A surface that mixes positively charged side chains with small hydrophobic patches poses a double problem: a binder has to cover the nonpolar groups without leaving nearby charges buried and unpaired. The site on this target, an HTH arsR-type domain-containing protein from Clostridia, was of that kind, with arginines and lysines beside isoleucines and an alanine. Every structure and binding outcome here was computed, with no affinity measurement behind it.

Target sequence: MVFLKDDLKIEVCSCTKINKQNIEYVKENMLSEKTFMKLSELFKILGDYTRIKIIYSLSKKELCVCDISEVVQMSQSAISHQLRILKAARLVKFRREGKSVYYSLDDEHIDRLFNAGLEHVEHN

Starting minibinder, 89 residues: MEELLRRLQDLLRRFGFPESDIRELSRAFRVFFSGRDEDAEVKADETANEILSRKGLSVDEIERFYDLFDEIIREGNLVNEARRLRRRQ

Backbone model:
């Protein structure tokens, strides 16, 4: 037992036994594999710098591509590209009014998710 | 445009979409290529969105599709604008 303390510091598991009751509870409440994949994909799409800026902009106002392009400082074609992806992922929706197309967040769940993340990063 | 559309069709086949879906999108793009329907781009976009919703694609698959979709739209718009200028002389 010689001095693993002095020269070698490795993380070892100190657990002496598993807690079967906790494990059974978690297993009984496990999400489906399909649900885990969907949740993983949701966070992956939100993990893009440009898409986060678009989401935030739409959390404040319903906007057309021209407005978003100006706010985010990107070309309209680049913004349209991202909006198609966000729409396919069901993070945004649109409505048409004449020749204009206006975008907004798909539902209040996306807004709450974003604001929870924002609170976390702003308050430590 | 036709080469890009063929590549998009092949991409949809790799994603497992049936030929009926691929034909549906191809028809929308042919209307767009004609330059005769000012709503054709929006209709192609709506058709693509509907078709993609029929499967649970990953973010990476959605991005690959719309990268190619956008290239087709950009090229088609350049061609259609050139046609409009020629008709006005």
């Amino acid at each position: 037992m010689v001095f693993l303390k002095d020269d070698l510091k490795i993380e070892v598991c100190s657990c002496t036994k598993i807690n079967k009751q906790n494990i059974e509870y978690v297993k009984e409440n496990m999400l489906s594999e399909k649900t885990f994949m969907k949740l993983s994909e949701l966070f992956k799409i939100l993990g893009d710098y440009t898409r986060i800026k678009i989401i935030y902009s739409l959390s404040k106002k319903e906007l057309c591509v021209c407005d978003i392009s100006e706010v985010v400082q990107m070309s309209q074609s680049a913004i349209s590209h991202q909006l198609r992806i966000l729409k396919a992922a069901r993070l945004v929706k649109f409505r048409r009014e004449g020749k204009s197309v206006y975008y907004s967040l798909d539902d209040e769940h996306i807004d709450r998710l974003f604001n929870a993340g924002l609170e976390h990063v702003e308050h430590n | 445009m036709e080469e890009l559309l063929r590549r998009l069709q092949d991409l949809l086949r790799r994603f497992g979409f049936p030929e009926s879906d691929i034909r549906e999108l191809s028809r929308a793009f042919r209307v767009f290529f004609s330059g005769r329907d000012e709503d054709a781009e929006v209709k192609a976009d709506e058709t693509a969105n509907e078709i993609l919703s029929r499967k649970g694609l990953s973010v990476d698959e959605i991005e690959r599709f719309y990268d190619l979709f956008d290239e087709i739209i950009r090229e088609g718009n350049l061609v259609n604008e050139a046609r409009r200028l020629r008709r006005r002389q």

The binder met the target mainly through helices 3 and 4. Its Glu41, Asp45 and Asp70 formed salt bridges with target Arg84, while its Ile62, Glu63 and Tyr66 lay against target Ile85. Each candidate was made from the parent sequence, meaning the best design up to that point.

The first candidate carried E41D/I73V, and predicted affinity fell. Binder Glu41 in helix 3 had paired with target Arg84, which Ile73 in helix 4 only grazed. The candidate could not be placed reliably on the target. The shorter aspartate may have failed to reach the arginine, though neither change was tested alone.

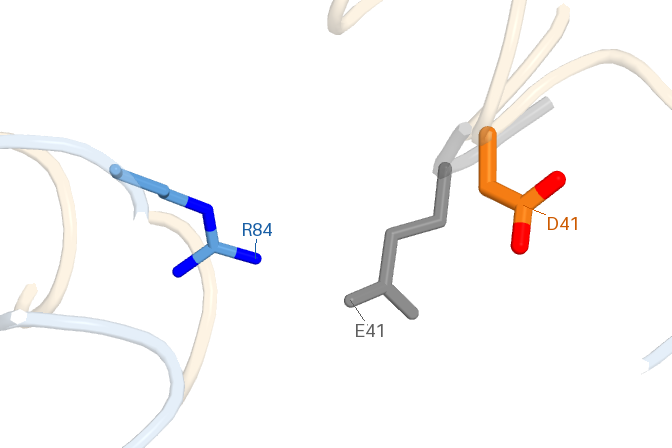
E41D near target Arg84, overlaid on the parent's pose, with the old side chain gray, the new one orange and the target blue. Each close-up shows one of several predicted models, with close polar atoms joined by dashes; the text follows the consensus of the predictions, so the two can differ.

With N49L/E63I/D70S/I73V, computed binding went up. In helix 3, Leu49 kept the contact with target Lys87 and added Ala88. In helix 4, Ile63 gave up a salt bridge to target Arg51 but touched Ile45 as well as Ile85. Binder Ser70 held target His81 and replaced the salt bridge to Arg84 with a hydrogen bond, while Val73 settled against that arginine. Better nonpolar coverage plausibly helped, and all four changes entered the parent sequence.

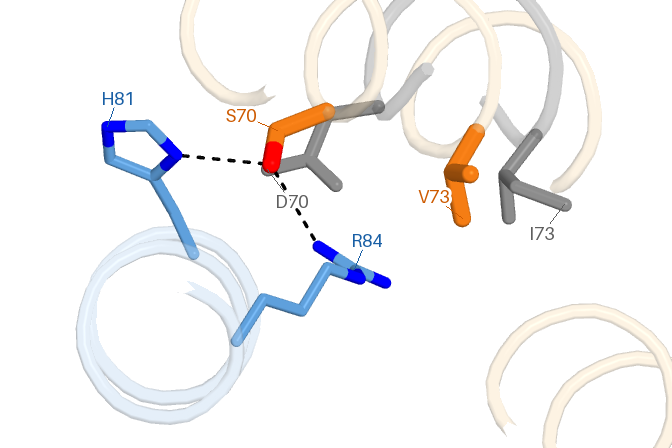
D70S/I73V beside target His81 and Arg84.

D60S/D67E, both in helix 4, was predicted to diminish binding. Ser60 lost the aspartate's salt bridge to target Lys44, and Glu67 still rested on target His81 but no longer hydrogen-bonded to it. Either lost polar interaction could have accounted for the decline.

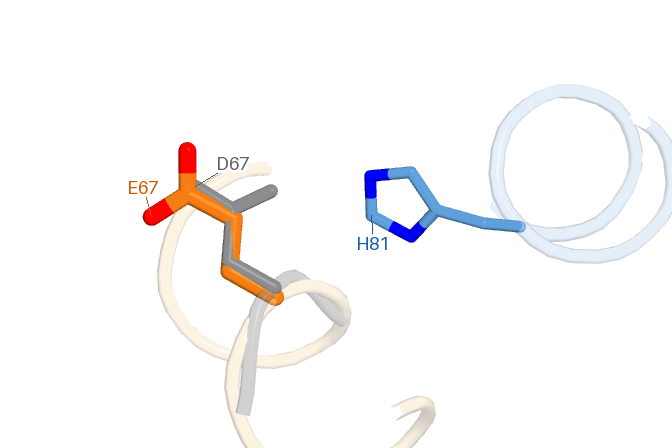
D67E next to target His81.

D67R/V73I left predicted affinity about the same. Binder Arg67 scarcely reached target His81, while Ile73 lay against target Arg84 as valine had. This suggested that the Asp67 hydrogen bond was dispensable. The parent sequence was retained.

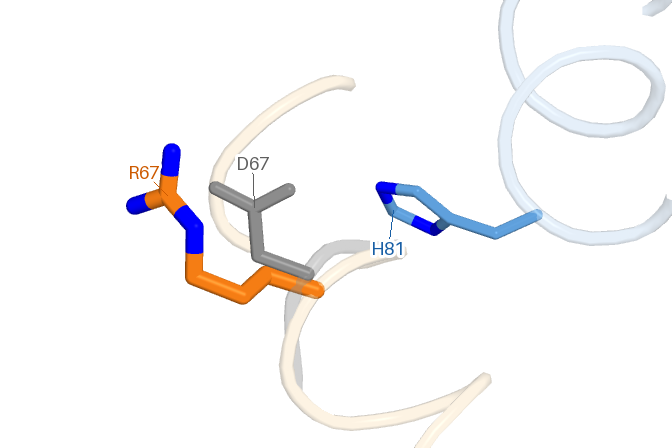
D67R with target His81.

For E38N/Y66H, computed binding went down sharply, and no dependable complex emerged. Glu38, in a binder loop, had paired with target Lys99. Tyr66 in helix 4 had covered target Arg84 and Ile85 and made a backbone hydrogen bond with His81. A smaller, more polar ring may have suited that patch poorly, but a charge was removed too.

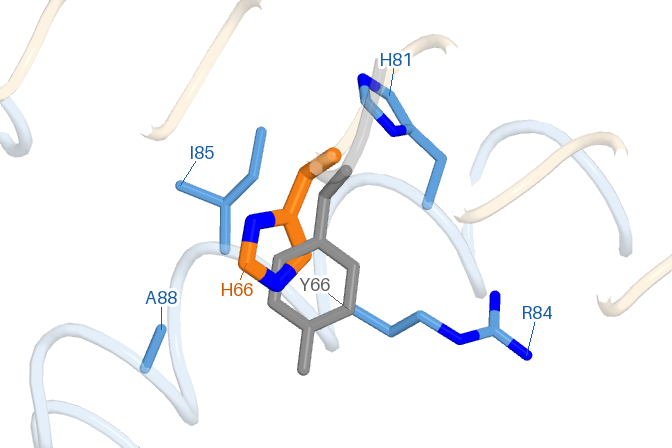
Y66H among target His81, Arg84, Ile85 and Ala88.

The next candidate, E46Q/I62V/Y66F/F69M, saw predicted affinity fall steeply, leaving its placement uncertain. In the parent sequence, Glu46 had paired with target Arg96 and leaned on Phe94, Ile62 had touched target Ala88, and both aromatic rings had met target Arg84. Although each change looked conservative, together they removed a charge, a hydroxyl and packing surface, and any of these might have mattered.

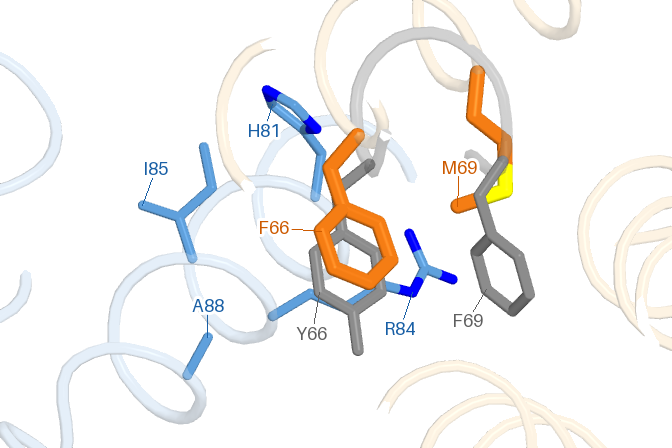
Y66F/F69M with target His81, Arg84, Ile85 and Ala88.

S26T/V42I/S70D/E75I made little difference to computed binding and was not kept. Binder Asp70 restored the salt bridge to target Arg84, while Ile42 kept target Arg96 but lost Val101. Binder positions 26 and 75 had no lasting target contact before or after. Another charge on Arg84 thus brought no evident gain in this combination.

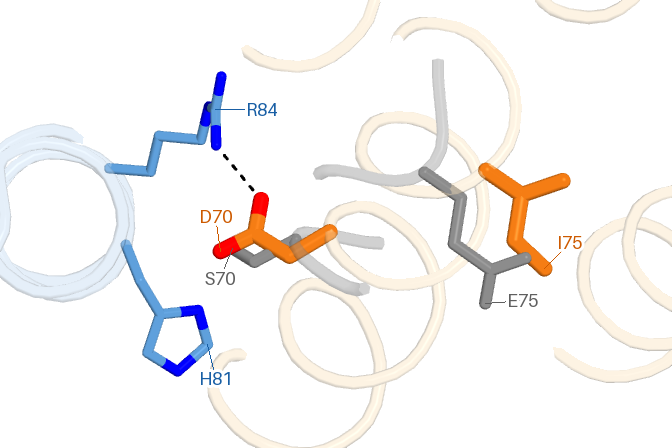
S70D/E75I, shown with target His81 and Arg84.

D45S/L49F/D60A/I63V was predicted to diminish binding greatly and gave no trustworthy bound structure. It removed acids that had paired with target Arg84 and Lys44. It also put a bulky ring where leucine had fitted against target Lys87 and Ala88, and shortened the side chain spanning target Ile45 and Ile85. Charge pairing and shape may both have suffered.

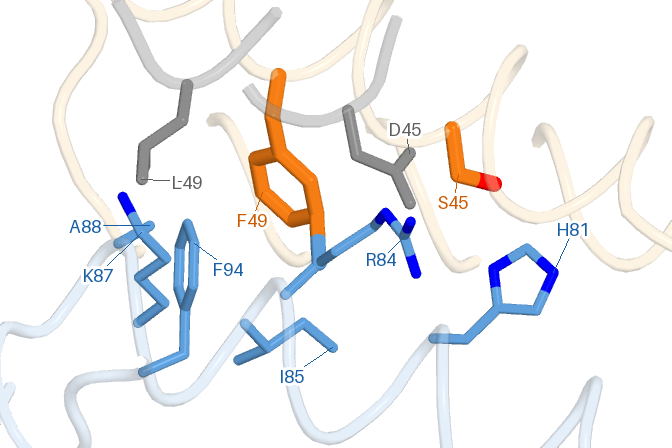
L49F/D45S near target Arg84, Lys87, Ala88 and Phe94.

With R74D alone, predicted affinity rose. Old and new side chains at this helix 4 position only brushed target Ser77, so direct contact did not explain the gain. Elsewhere, binder Ile62 gained packing with target Ile85 and binder Tyr66 with target Ala88, while contacts with His81 thinned. Swapping a positive charge for a negative one may have eased repulsion from the basic site. Asp74 joined the parent sequence.

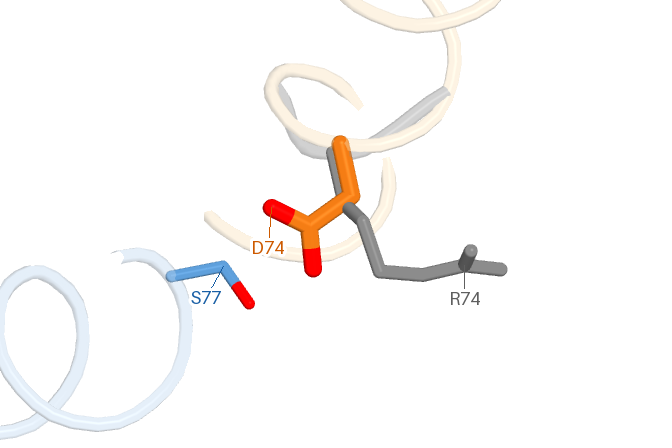
R74D beside target Ser77.

After L85A, computed binding held about level. Neither leucine nor alanine at this position, late in the binder's helix 4, engaged the target steadily. The parent sequence kept its leucine.

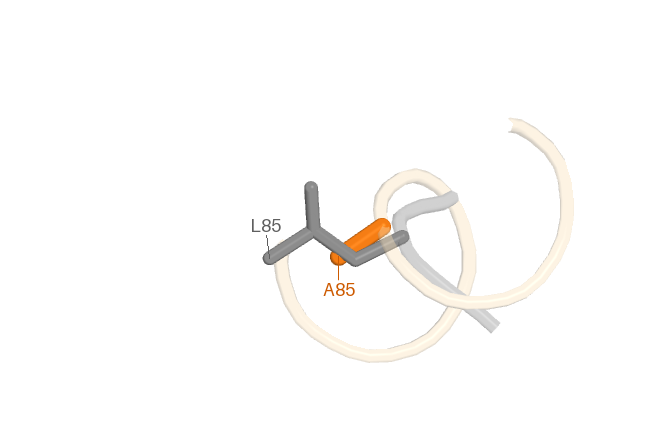
L85A, with no target residue near enough to draw.

V42I/D45A/I62V/F69T sent computed binding far down, with no reliable docking. Binder Val42 had only skimmed target Arg96, but Asp45 and Phe69 had both held target Arg84, and Ile62 had covered target Ile85 and Ala88. Depriving the arginine of an acid and an aromatic neighbour together was one likely cost.

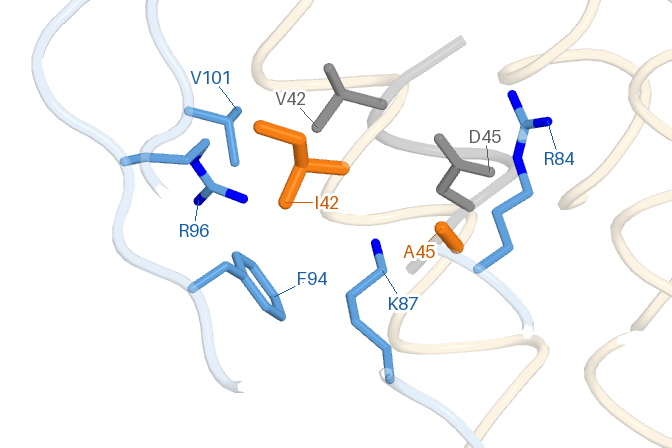
V42I/D45A overlaid on the parent's pose, near target Arg84, Lys87, Phe94, Arg96 and Val101.

In the L57N/F69E/S70Q/D74Y candidate, predicted affinity fell. Glu69 hardly met target Arg84, and Gln70 hydrogen-bonded to target Ser77 instead of the arginine. Tyr74 gained packing and a hydrogen bond with Arg84, while loop position 57 stayed out of the interface. The new contacts apparently did not make up for losing the ring at 69, the serine at 70 or the charge at 74.

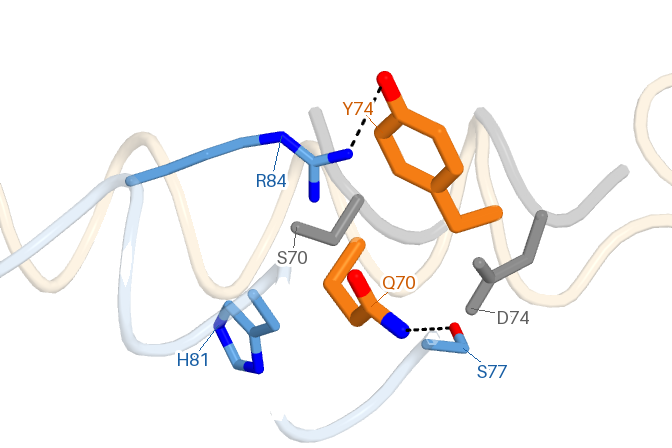
S70Q/D74Y with target Ser77, His81 and Arg84.

Q9E, a single change in helix 1, was predicted to diminish binding severely, and the binder's position became uncertain. Gln9 had made no persistent contact with the target, so the contacts offered no explanation. Added negative charge was evidently not favored everywhere.

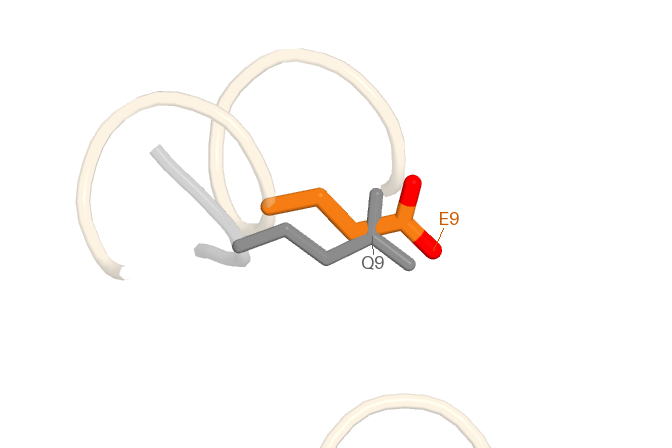
Q9E, with no target residue within drawing range.

For E46D/L49M/S58A/D67Y, predicted affinity fell a long way, and the complex was poorly defined. Binder Glu46 had paired with target Arg96, Leu49 had touched target Ala88, loop residue Ser58 had grazed target Glu41, and Asp67 had hydrogen-bonded to target His81. A shortened acid or a bulky tyrosine could have disturbed the fit, but the effects could not be separated.

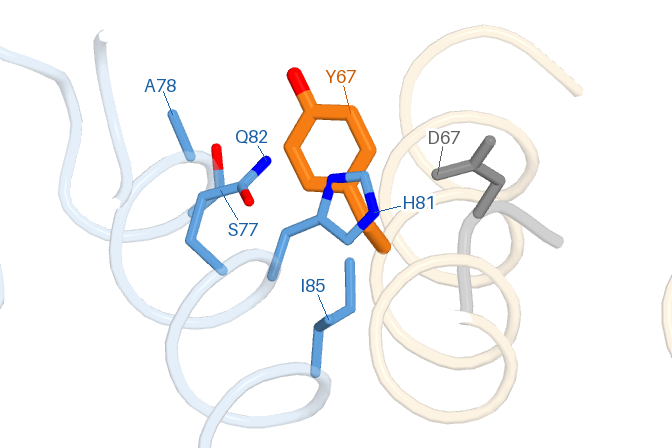
D67Y overlaid on the parent's pose, among target Ser77, Ala78, His81, Gln82 and Ile85.

D45N/V59N/I62S/Y66T brought computed binding down heavily and yielded no credible placement. Binder Val59, Ile62 and Tyr66 had formed a strip along helix 4 that covered target Ile45, Ile85 and Ala88. Polar replacements probably weakened that packing, while Asn45 lacked the charge to pair with target Arg84.

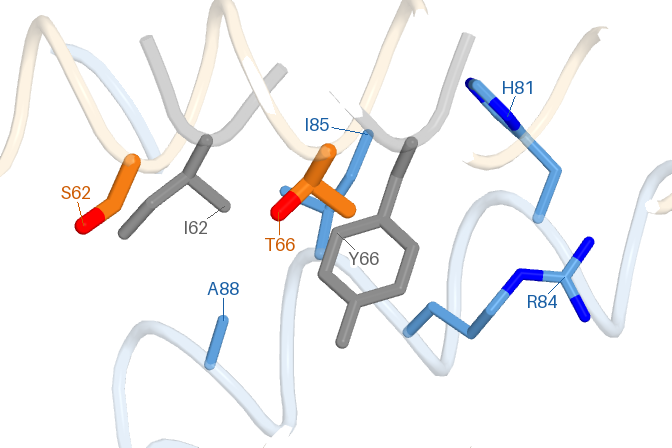
Y66T/I62S near target His81, Arg84, Ile85 and Ala88.

With E38T/E41D/E46Q/I63V, predicted affinity fell sharply and the binding mode was unresolved. Glu38 had no steady partner in this parent sequence, but binder Glu41 and Glu46 had paired with target Arg84 and Arg96, and Ile63 had rested on target Ile85. Shortening one helix 3 acid and neutralizing the other may have compounded a loss of packing.

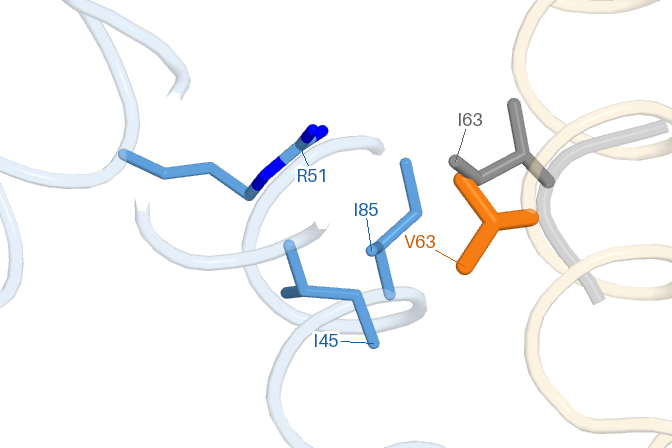
I63V with target Ile45, Arg51 and Ile85.

F69Y/E75I was predicted to boost binding, and both changes passed into the parent sequence. Tyr69 lay against target Arg84 as phenylalanine had, with no new hydrogen bond to the target, and position 75 remained outside the interface. Binder Glu38, Leu49 and Ile63 gained packing with target Lys99, Lys87 and Ile45 respectively, while Ile62 and Tyr66 lost some. A small shift in seating may have helped, but neither change could be credited alone.

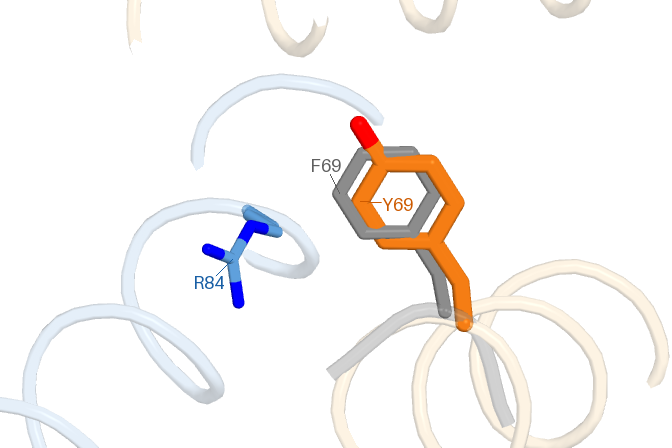
F69Y beside target Arg84.

Under V59S/Y66N, computed binding went down steeply. Ser59 added a hydrogen bond to target Glu41 but left Lys44, and Asn66 still touched target Arg84 and Ile85. Polar contacts appeared elsewhere as packing with target Lys99 and Val101 disappeared. Extra hydrogen bonds seemed a poor substitute for the nonpolar bulk of valine and tyrosine.

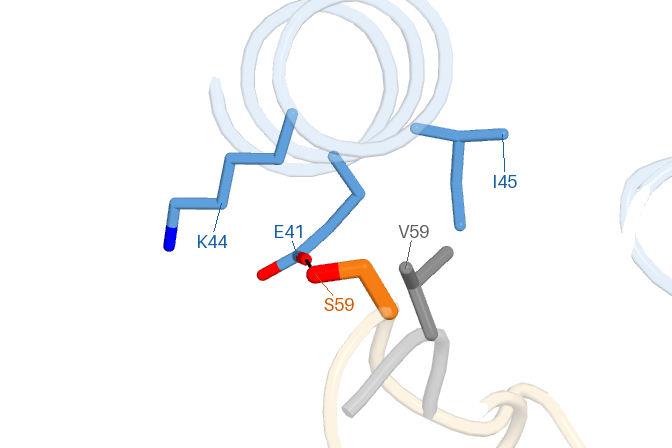
V59S among target Glu41, Lys44 and Ile45.

D45E made predicted affinity fall. The longer acid kept its hold on target Arg84 and added a salt bridge to Lys87, but binder Ile63 came away from target Ile45. The extra methylene may have nudged the binder off that hydrophobic contact, outweighing the new charge pair and added hydrogen bonds to target His81.

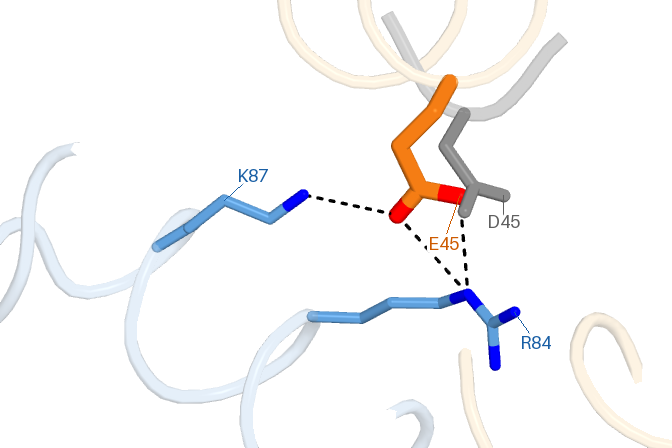
D45E with target Arg84 and Lys87.

The best design overall was the F69Y/E75I candidate, which carried N49L/E63I/F69Y/D70S/I73V/R74D/E75I relative to the start. Its predicted affinity had risen far above that of the starting design, and its interface was modelled with confidence.

Final sequence: MEELLRRLQDLLRRFGFPESDIRELSRAFRVFFSGRDEDAEVKADETALEILSRKGLSVDEIIRFYDLYSEIVDIGNLVNEARRLRRRQ

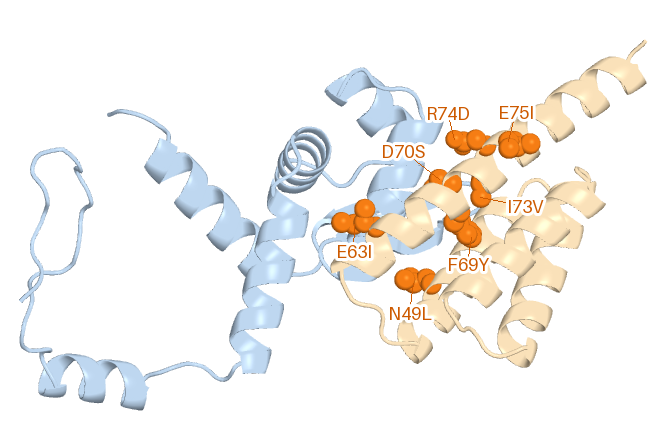
The whole final complex, with the target pale blue, the binder pale orange and side chains that differ from the start as orange spheres.

The predictions favored a binder that surrounded target Arg84 with both charge and packing: glutamate at binder position 41, aspartate rather than glutamate at 45, tyrosines at 66 and 69, a small hydrogen-bonding residue at 70 and a branched aliphatic one at 73. They also favored hydrophobic side chains at binder positions 49, 59, 62 and 63, covering target Ile45, Ile85 and Ala88. The best design kept acids at 38, 46 and 60 facing target Lys99, Arg96 and Lys44, and aspartate was preferred to arginine at 74. Most of these preferences came from grouped changes, so those at 45 and 74 were the most direct. The predictions argued against shrinking the helix 4 hydrophobic strip or making it polar, stripping acids from helix 3, placing glutamate at position 9, and trading nonpolar packing for extra polar contacts.